# Side-chain replacements in a nanobody against a HicB family protein

A phenylalanine, set beside an aspartate in a loop, marked a site that spanned both strands and helices of the target, a putative RNase H-like HicB family nuclease from Dielma fastidiosa.

Target sequence: MLGKFYYPAVFTIADDGITVTYPDFDFIVTQGMNLQEAFEKAEEALGIGIADYLERGIMPPAASDILKYKTSENTYTALISIDMDEWTKTYSTKSIRKNVTLPAWLNQLAEKENINFSSLLQEALLQKMGLSKRHQ

Starting nanobody (VHH): QVQLQESGGGLVQAGGSLRLSCAASGFTFSAYIMGWYRQAPGKEREFVAAIAPNGVTVYADSVKGRFTISRDNAKNTVYLQMNSLKPEDTAVYYCAAADTVLFFLNSEWGQGTQVTVSS

The two are predicted to dock like this:
Amino acid sequence: MLGKFYYPAVFTIADDGITVTYPDFDFIVTQGMNLQEAFEKAEEALGIGIADYLERGIMPPAASDILKYKTSENTYTALISIDMDEWTKTYSTKSIRKNVTLPAWLNQLAEKENINFSSLLQEALLQKMGLSKRHQ
Amino acid sequence: QVQLQESGGGLVQAGGSLRLSCAASGFTFSAYIMGWYRQAPGKEREFVAAIAPNGVTVYADSVKGRFTISRDNAKNTVYLQMNSLKPEDTAVYYCAAADTVLFFLNSEWGQGTQVTVSS
């Protein structure tokens, strides 16, 4: 189990949108057009950053104390939580092997046309569910 | 199509300065997060700096106080001013662009410009 993580995020508000940075991750920068979108992007970006650490076998840095951050006229601080077990189910790029059965005539035709079954299945599932690649 | 072209690299002595440029086209530059990564031979590509559309900057700890990222939206260009260069700054420097997400893992990349810092 990957666990739950909590980090303070700094929201910088400007006329053209909201930028989100993390004091504990100098490489996380994301943005949204409004507060709701910025919050959603902050969660997504935090998951990507933590996943990078965990995939390399490195523990993420300890979270800073949110109470140490002073708000200013254009900035706000909020605690962002993420459940990495749930996040990886939603945003994981890891492929899962599935066995499928096709009518023989259809399989022969598809192979004759050099159809990539995995790619076609993924496209069809996304279309059926009304999704696009990565967080529709 | 997105195009990113780095320039300004070269050979410089330790303590010297260089200014990298990245000319961009094929997307709405003013709306993108722009950044720089670098890769030394035999090492993983590492983050250097990023600048958001609203001017907020982020730097790797190893370059804070020495490097300055900036952007000129009128010229669709992002810059990296590198001061007090050290031999460990030797790497190929890559420009990167992303519309909403910090990590440039799936971002567009330039071909890179070599920076070599001699002792």

All structures and binding outcomes here were computed estimates, and none was measured. Residues are numbered sequentially along each chain, without an antibody numbering scheme.

## Trial 1: L102D

Binder L102, in CDR3, shared a backbone hydrogen bond with target V29. I would call its replacement by aspartate a predicted loser for binding. The variant could not be placed reliably, but a charge probably suited this partly nonpolar surface poorly.

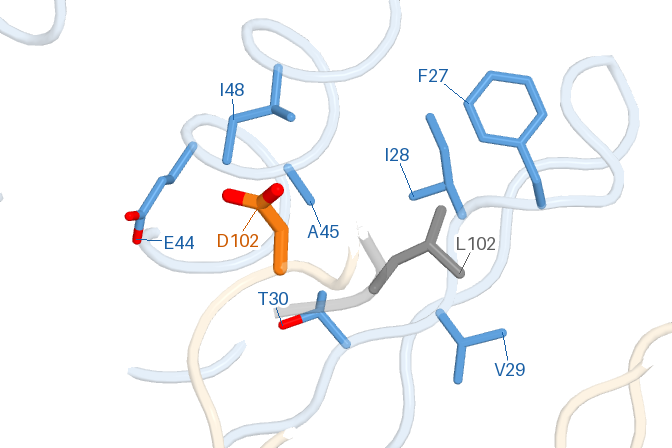
L102D overlaid on the earlier pose, with the old side chain gray, the new one orange, and target residues including I28, V29 and E44 blue. Each close-up shows one of several predicted models, with close polar atoms joined by dashes; the text follows the consensus of the predictions, so the two can differ.

## Trial 2: D99S

Serine replaced the binder's CDR3 residue D99, which had a backbone hydrogen bond with target Q31. Predicted binding held. So did the bond, suggesting that it did not need the carboxylate.

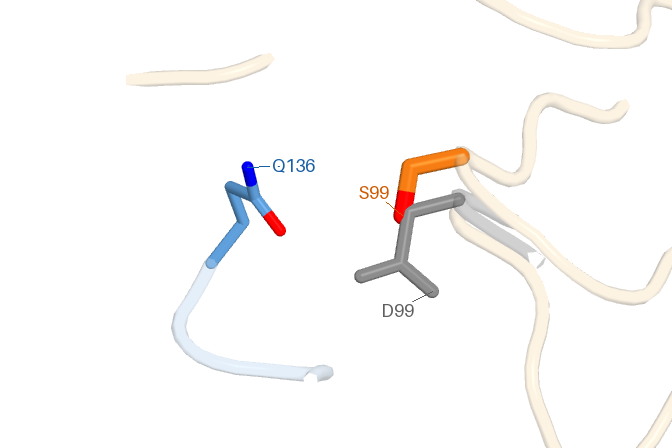
D99S, shown with target Q136.

## Trial 3: V101R

Binder V101, in CDR3, only grazed target V29 and T30 before becoming arginine. The computed verdict was destabilizing for binding. No dependable pose emerged, though a long, charged side chain may have lacked room.

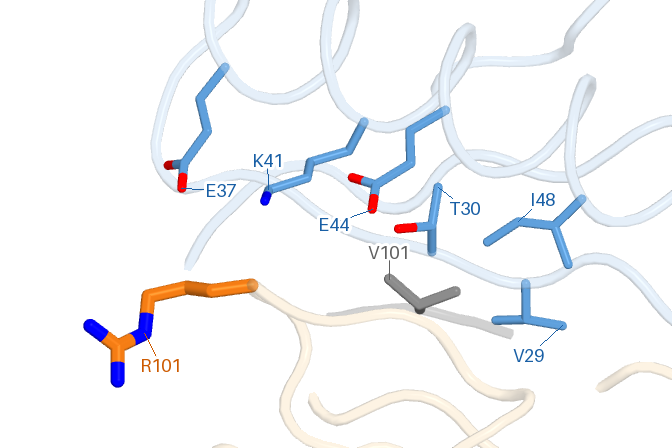
V101R overlaid on the earlier pose, with target V29, T30, K41 and E44.

## Trial 4: T100P

The binder's T100, also in CDR3, made a backbone hydrogen bond with target T30 and rested against K41. Proline here was a heavy loser in predicted binding. Its contacts remained uncertain, but proline lacks an amide hydrogen and restricts the backbone, so it plausibly disrupted pairing with the target strand.

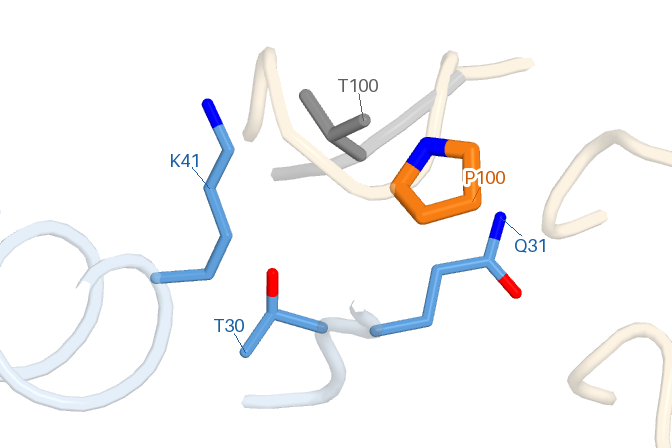
T100P overlaid on the earlier pose, with target T30, Q31 and K41.

## Trial 5: A31S and A52S

Serines replaced binder A31 in CDR1, which had a backbone hydrogen bond with target Q31, and binder A52 in CDR2, which lay against target T19. Modelled binding stayed about level. The pose shifted, leaving both serines in faint contact. Binder N54 left target A14 and T19 for D16, which may have offset some losses.

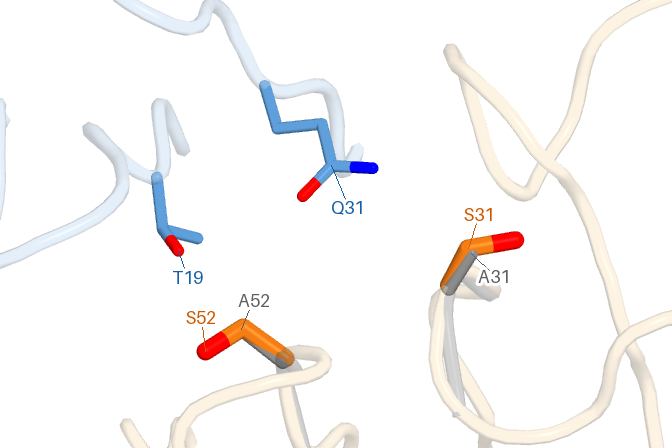
A31S and A52S with target T19 and Q31, the old binder overlaid on the new pose.

## Trial 6: V58H

Histidine replaced binder V58, a CDR2 residue touching target T21, D26 and V29. The predicted verdict was neutral. Histidine kept only T21, and other binder contacts with target Q31 disappeared. The contacts did not explain why this cost so little.

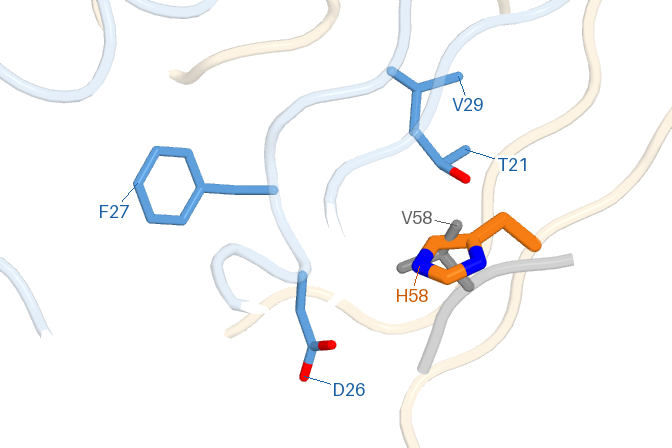
V58H with target T21, D26, F27 and V29.

## Trial 7: Y59R

The start was still the running best, and its CDR2 residue Y59 just brushed target D26. I would call arginine here a predicted winner. Contact remained marginal, so the benefit may have come from longer-range attraction to that aspartate, which also lay near the binder's negative D61. Y59R was carried forward.

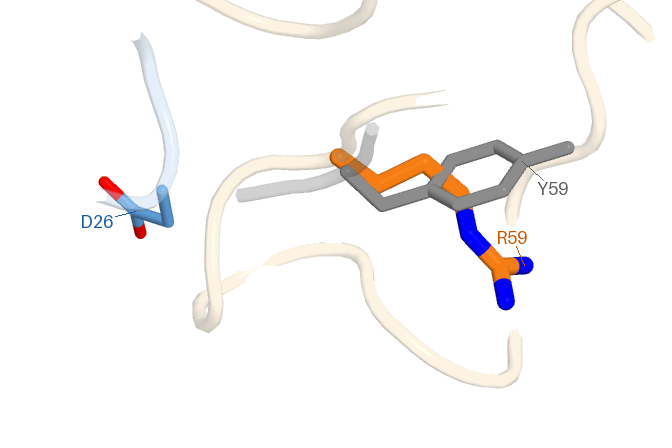
Y59R with target D26.

## Trial 8: N54Q and F104P

Glutamine replaced binder N54 in CDR2, which touched target A14 and hydrogen-bonded to T19. Proline replaced binder F104 in CDR3, which had no lasting contact. Predicted binding improved, and both replacements entered the running best.

In a shifted pose, Q54 lay against target D16, G17 and Q31, hydrogen-bonding to T19, Q31 and the D16 backbone. P104 only skimmed target M129. Binder V58 and V101 gained target I28, and binder T100 gained target E44, while some other contacts with T19 and Q31 lapsed. The longer amide seemed useful, but this trial alone could not divide the credit.

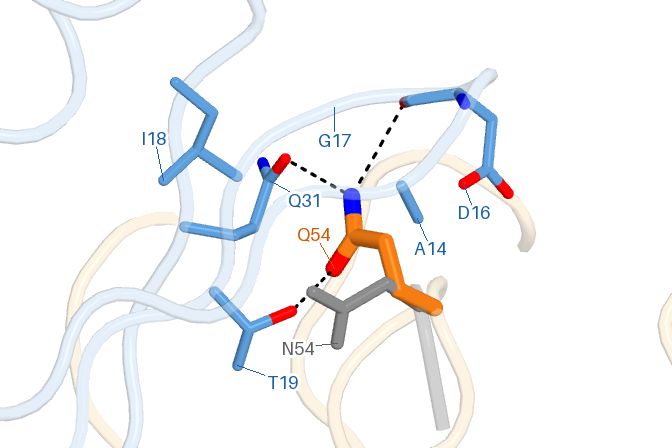
N54Q with target D16, G17, T19 and Q31, the old binder overlaid on the new pose.

## Trial 9: V56L and D99Y

Binder V56, in CDR2, sat against target T12 and T19, while binder D99 now had a backbone hydrogen bond with target K41. They became leucine and tyrosine, respectively. The computed verdict was strongly destabilizing for binding. L56 kept the same partners and Y99 leaned on K41, but binder Q54 lost target Q31 and its bond to the D16 backbone. Added bulk at either position might have displaced it.

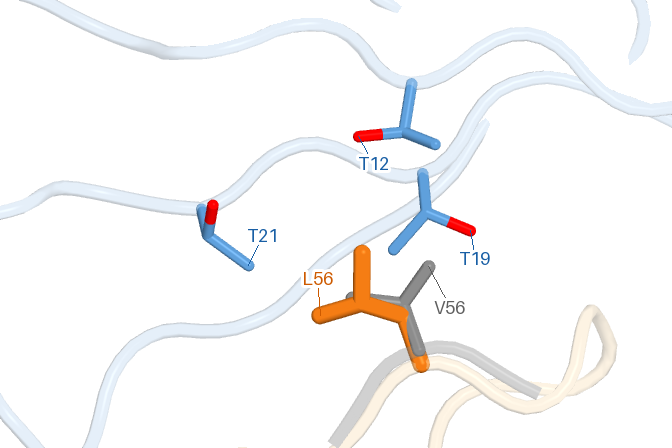
V56L with target T12, T19 and T21.

## Trial 10: Q54N

Binder Q54, bonded to target D16, T19 and Q31, was returned to asparagine. I would count this a loser for predicted binding. N54 reached only target A14 and T19, and binder F103 lost target D52. Because the binder retained P104, this comparison isolated a benefit of glutamine, probably the reach of its extra methylene.

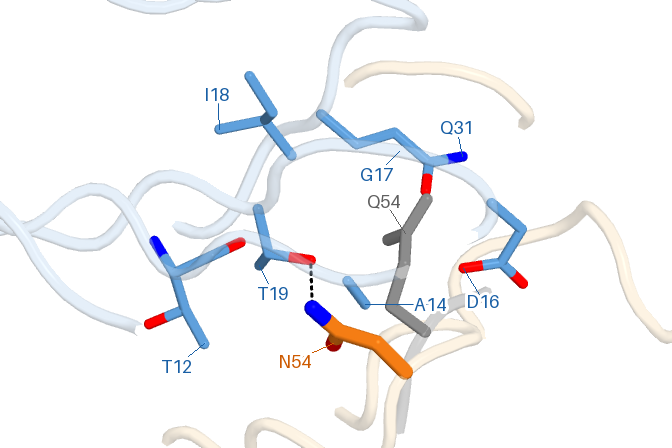
Q54N with target A14, D16, T19 and Q31.

## Trial 11: L105F

Phenylalanine replaced binder L105, a CDR3 residue in glancing contact with target L126. Binding was predicted to hold. The ring merely brushed target Y91, suggesting a peripheral position. Leucine was retained.

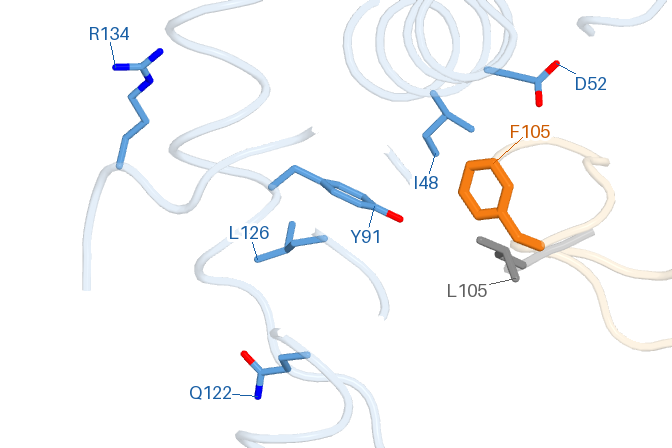
L105F with target residues including Y91 and L126.

## Trial 12: Q54K

Lysine replaced binder Q54, removing the amide set among target D16, G17, T19 and Q31. The modelled effect on binding was destabilizing. K54 formed a salt bridge with D16 but kept none of the other contacts. Lysine's side chain can only donate hydrogen bonds, whereas an amide also accepts them, and the charge pair apparently could not make up for the lost network.

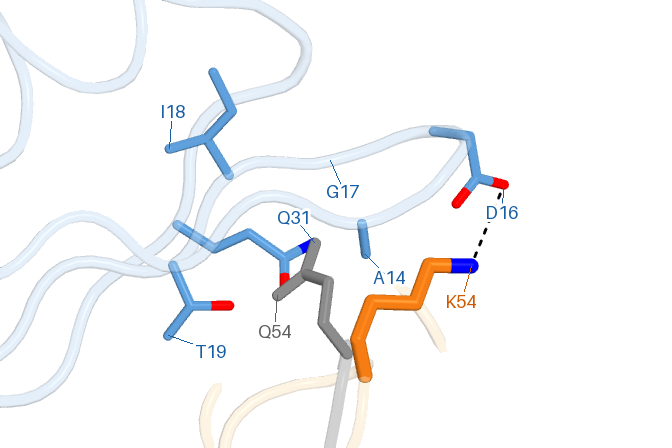
Q54K with target D16, T19 and Q31.

## Trial 13: F103Y

Binder F103, in CDR3, nestled against target F27, I48 and D52. I would call tyrosine here neutral for predicted binding. It gained a hydrogen bond to D52 but lost F27, perhaps an even exchange. The running best was unchanged.

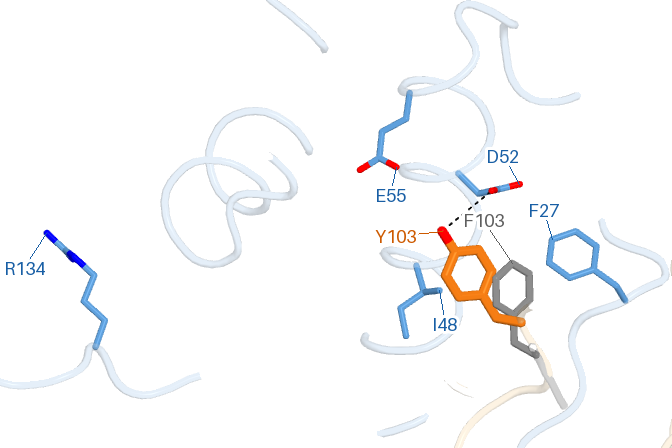
F103Y with target F27, I48 and D52.

## Trial 14: V56S and F103Y

The same tyrosine replacement was paired with serine in place of binder V56, which had covered target T12 and T19. Predicted binding worsened sharply, and no trustworthy pose was found. Since F103Y alone was neutral, suspicion fell on V56S, although a combined effect remained possible. Serine lacks the methyl groups with which valine presumably fitted against those threonines.

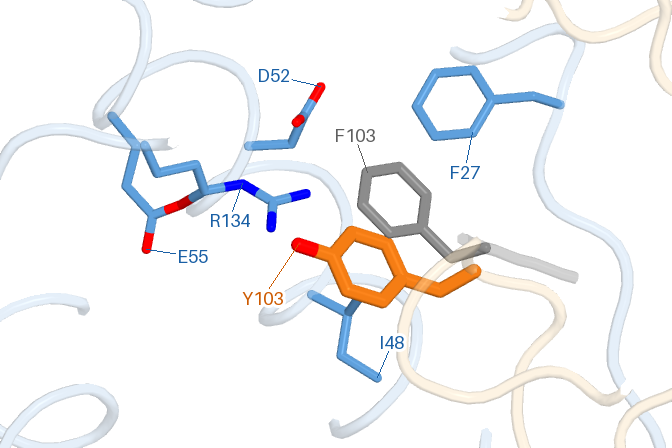
F103Y overlaid on the earlier pose, with target F27, I48 and D52.

## Trial 15: R59K

Binder R59, lightly touching target D26, became lysine. The computed verdict was neutral, and arginine stayed. Lysine's contact was similarly faint, which fitted the idea that positive charge mattered more here than shape.

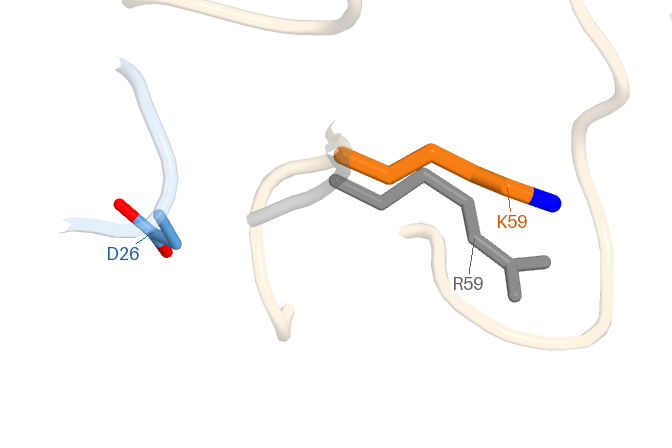
R59K with target D26.

## Trial 16: V58T

Binder V58 now lay along target D26, F27, I28 and V29. I would rate threonine here a draw in predicted binding. It instead touched target T21 and hydrogen-bonded to the D26 backbone, while binder D61 lost a backbone hydrogen bond with D26. Gains and losses seemingly balanced, and valine was kept.

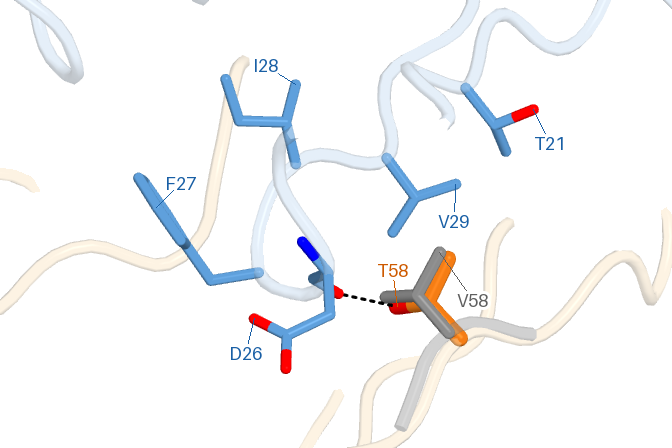
V58T with target T21, D26, F27, I28 and V29.

## Trial 17: F103V

Valine replaced binder F103, removing the ring that met target F27, I48 and D52. Predicted binding improved, and the replacement was kept. V103 retained those partners, and binder N106 newly reached target I48. The smaller side chain may have let CDR3 settle closer than either aromatic ring allowed.

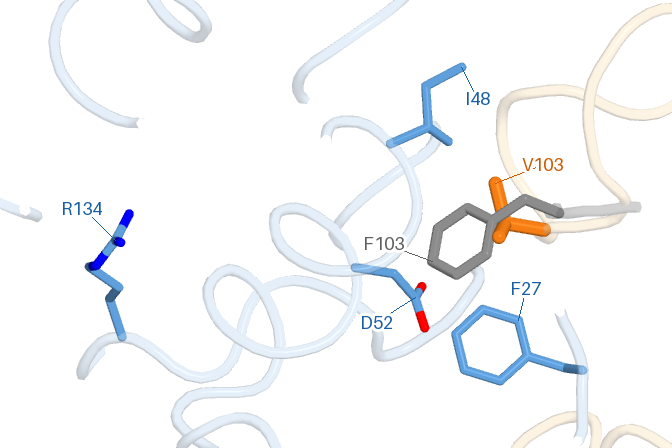
F103V with target F27, I48 and D52.

## The design with N54Q, Y59R, F103V and F104P

The best design overall was: QVQLQESGGGLVQAGGSLRLSCAASGFTFSAYIMGWYRQAPGKEREFVAAIAPQGVTVRADSVKGRFTISRDNAKNTVYLQMNSLKPEDTAVYYCAAADTVLVPLNSEWGQGTQVTVSS

Its predicted binding was far better than that of the start, and its interface was modelled with confidence.

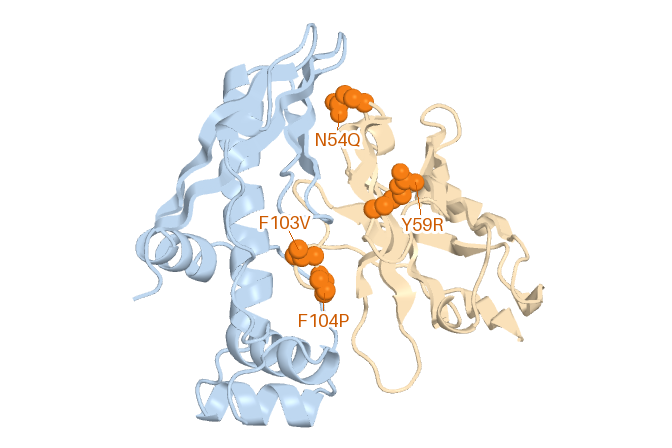
The whole final complex, with the target pale blue, the binder pale orange and the side chains that differ from the start as orange spheres.

## What the target asked of a binder

In CDR3, the predictions favored binder T100 with its backbone bond to target T30, followed by nonpolar residues at 101 to 103. Valine at 103 suited the patch around target F27 and I48 better than an aromatic ring. The separate value of binder P104 remained unknown.

In CDR2, they favored glutamine at 54 to span target D16, T19 and Q31, valine at 56 against target T12 and T19, and a positive charge at 59 near target D26. Binder I33, F47, P53 and V58 extended the interface along target residues 26 to 31, with position 58 tolerating polar alternatives.

The predictions argued against proline at binder position 100, arginine at 101, aspartate at 102, and asparagine or lysine at 54. V56L, V56S and D99Y also warranted caution, although each was tried only as part of a pair.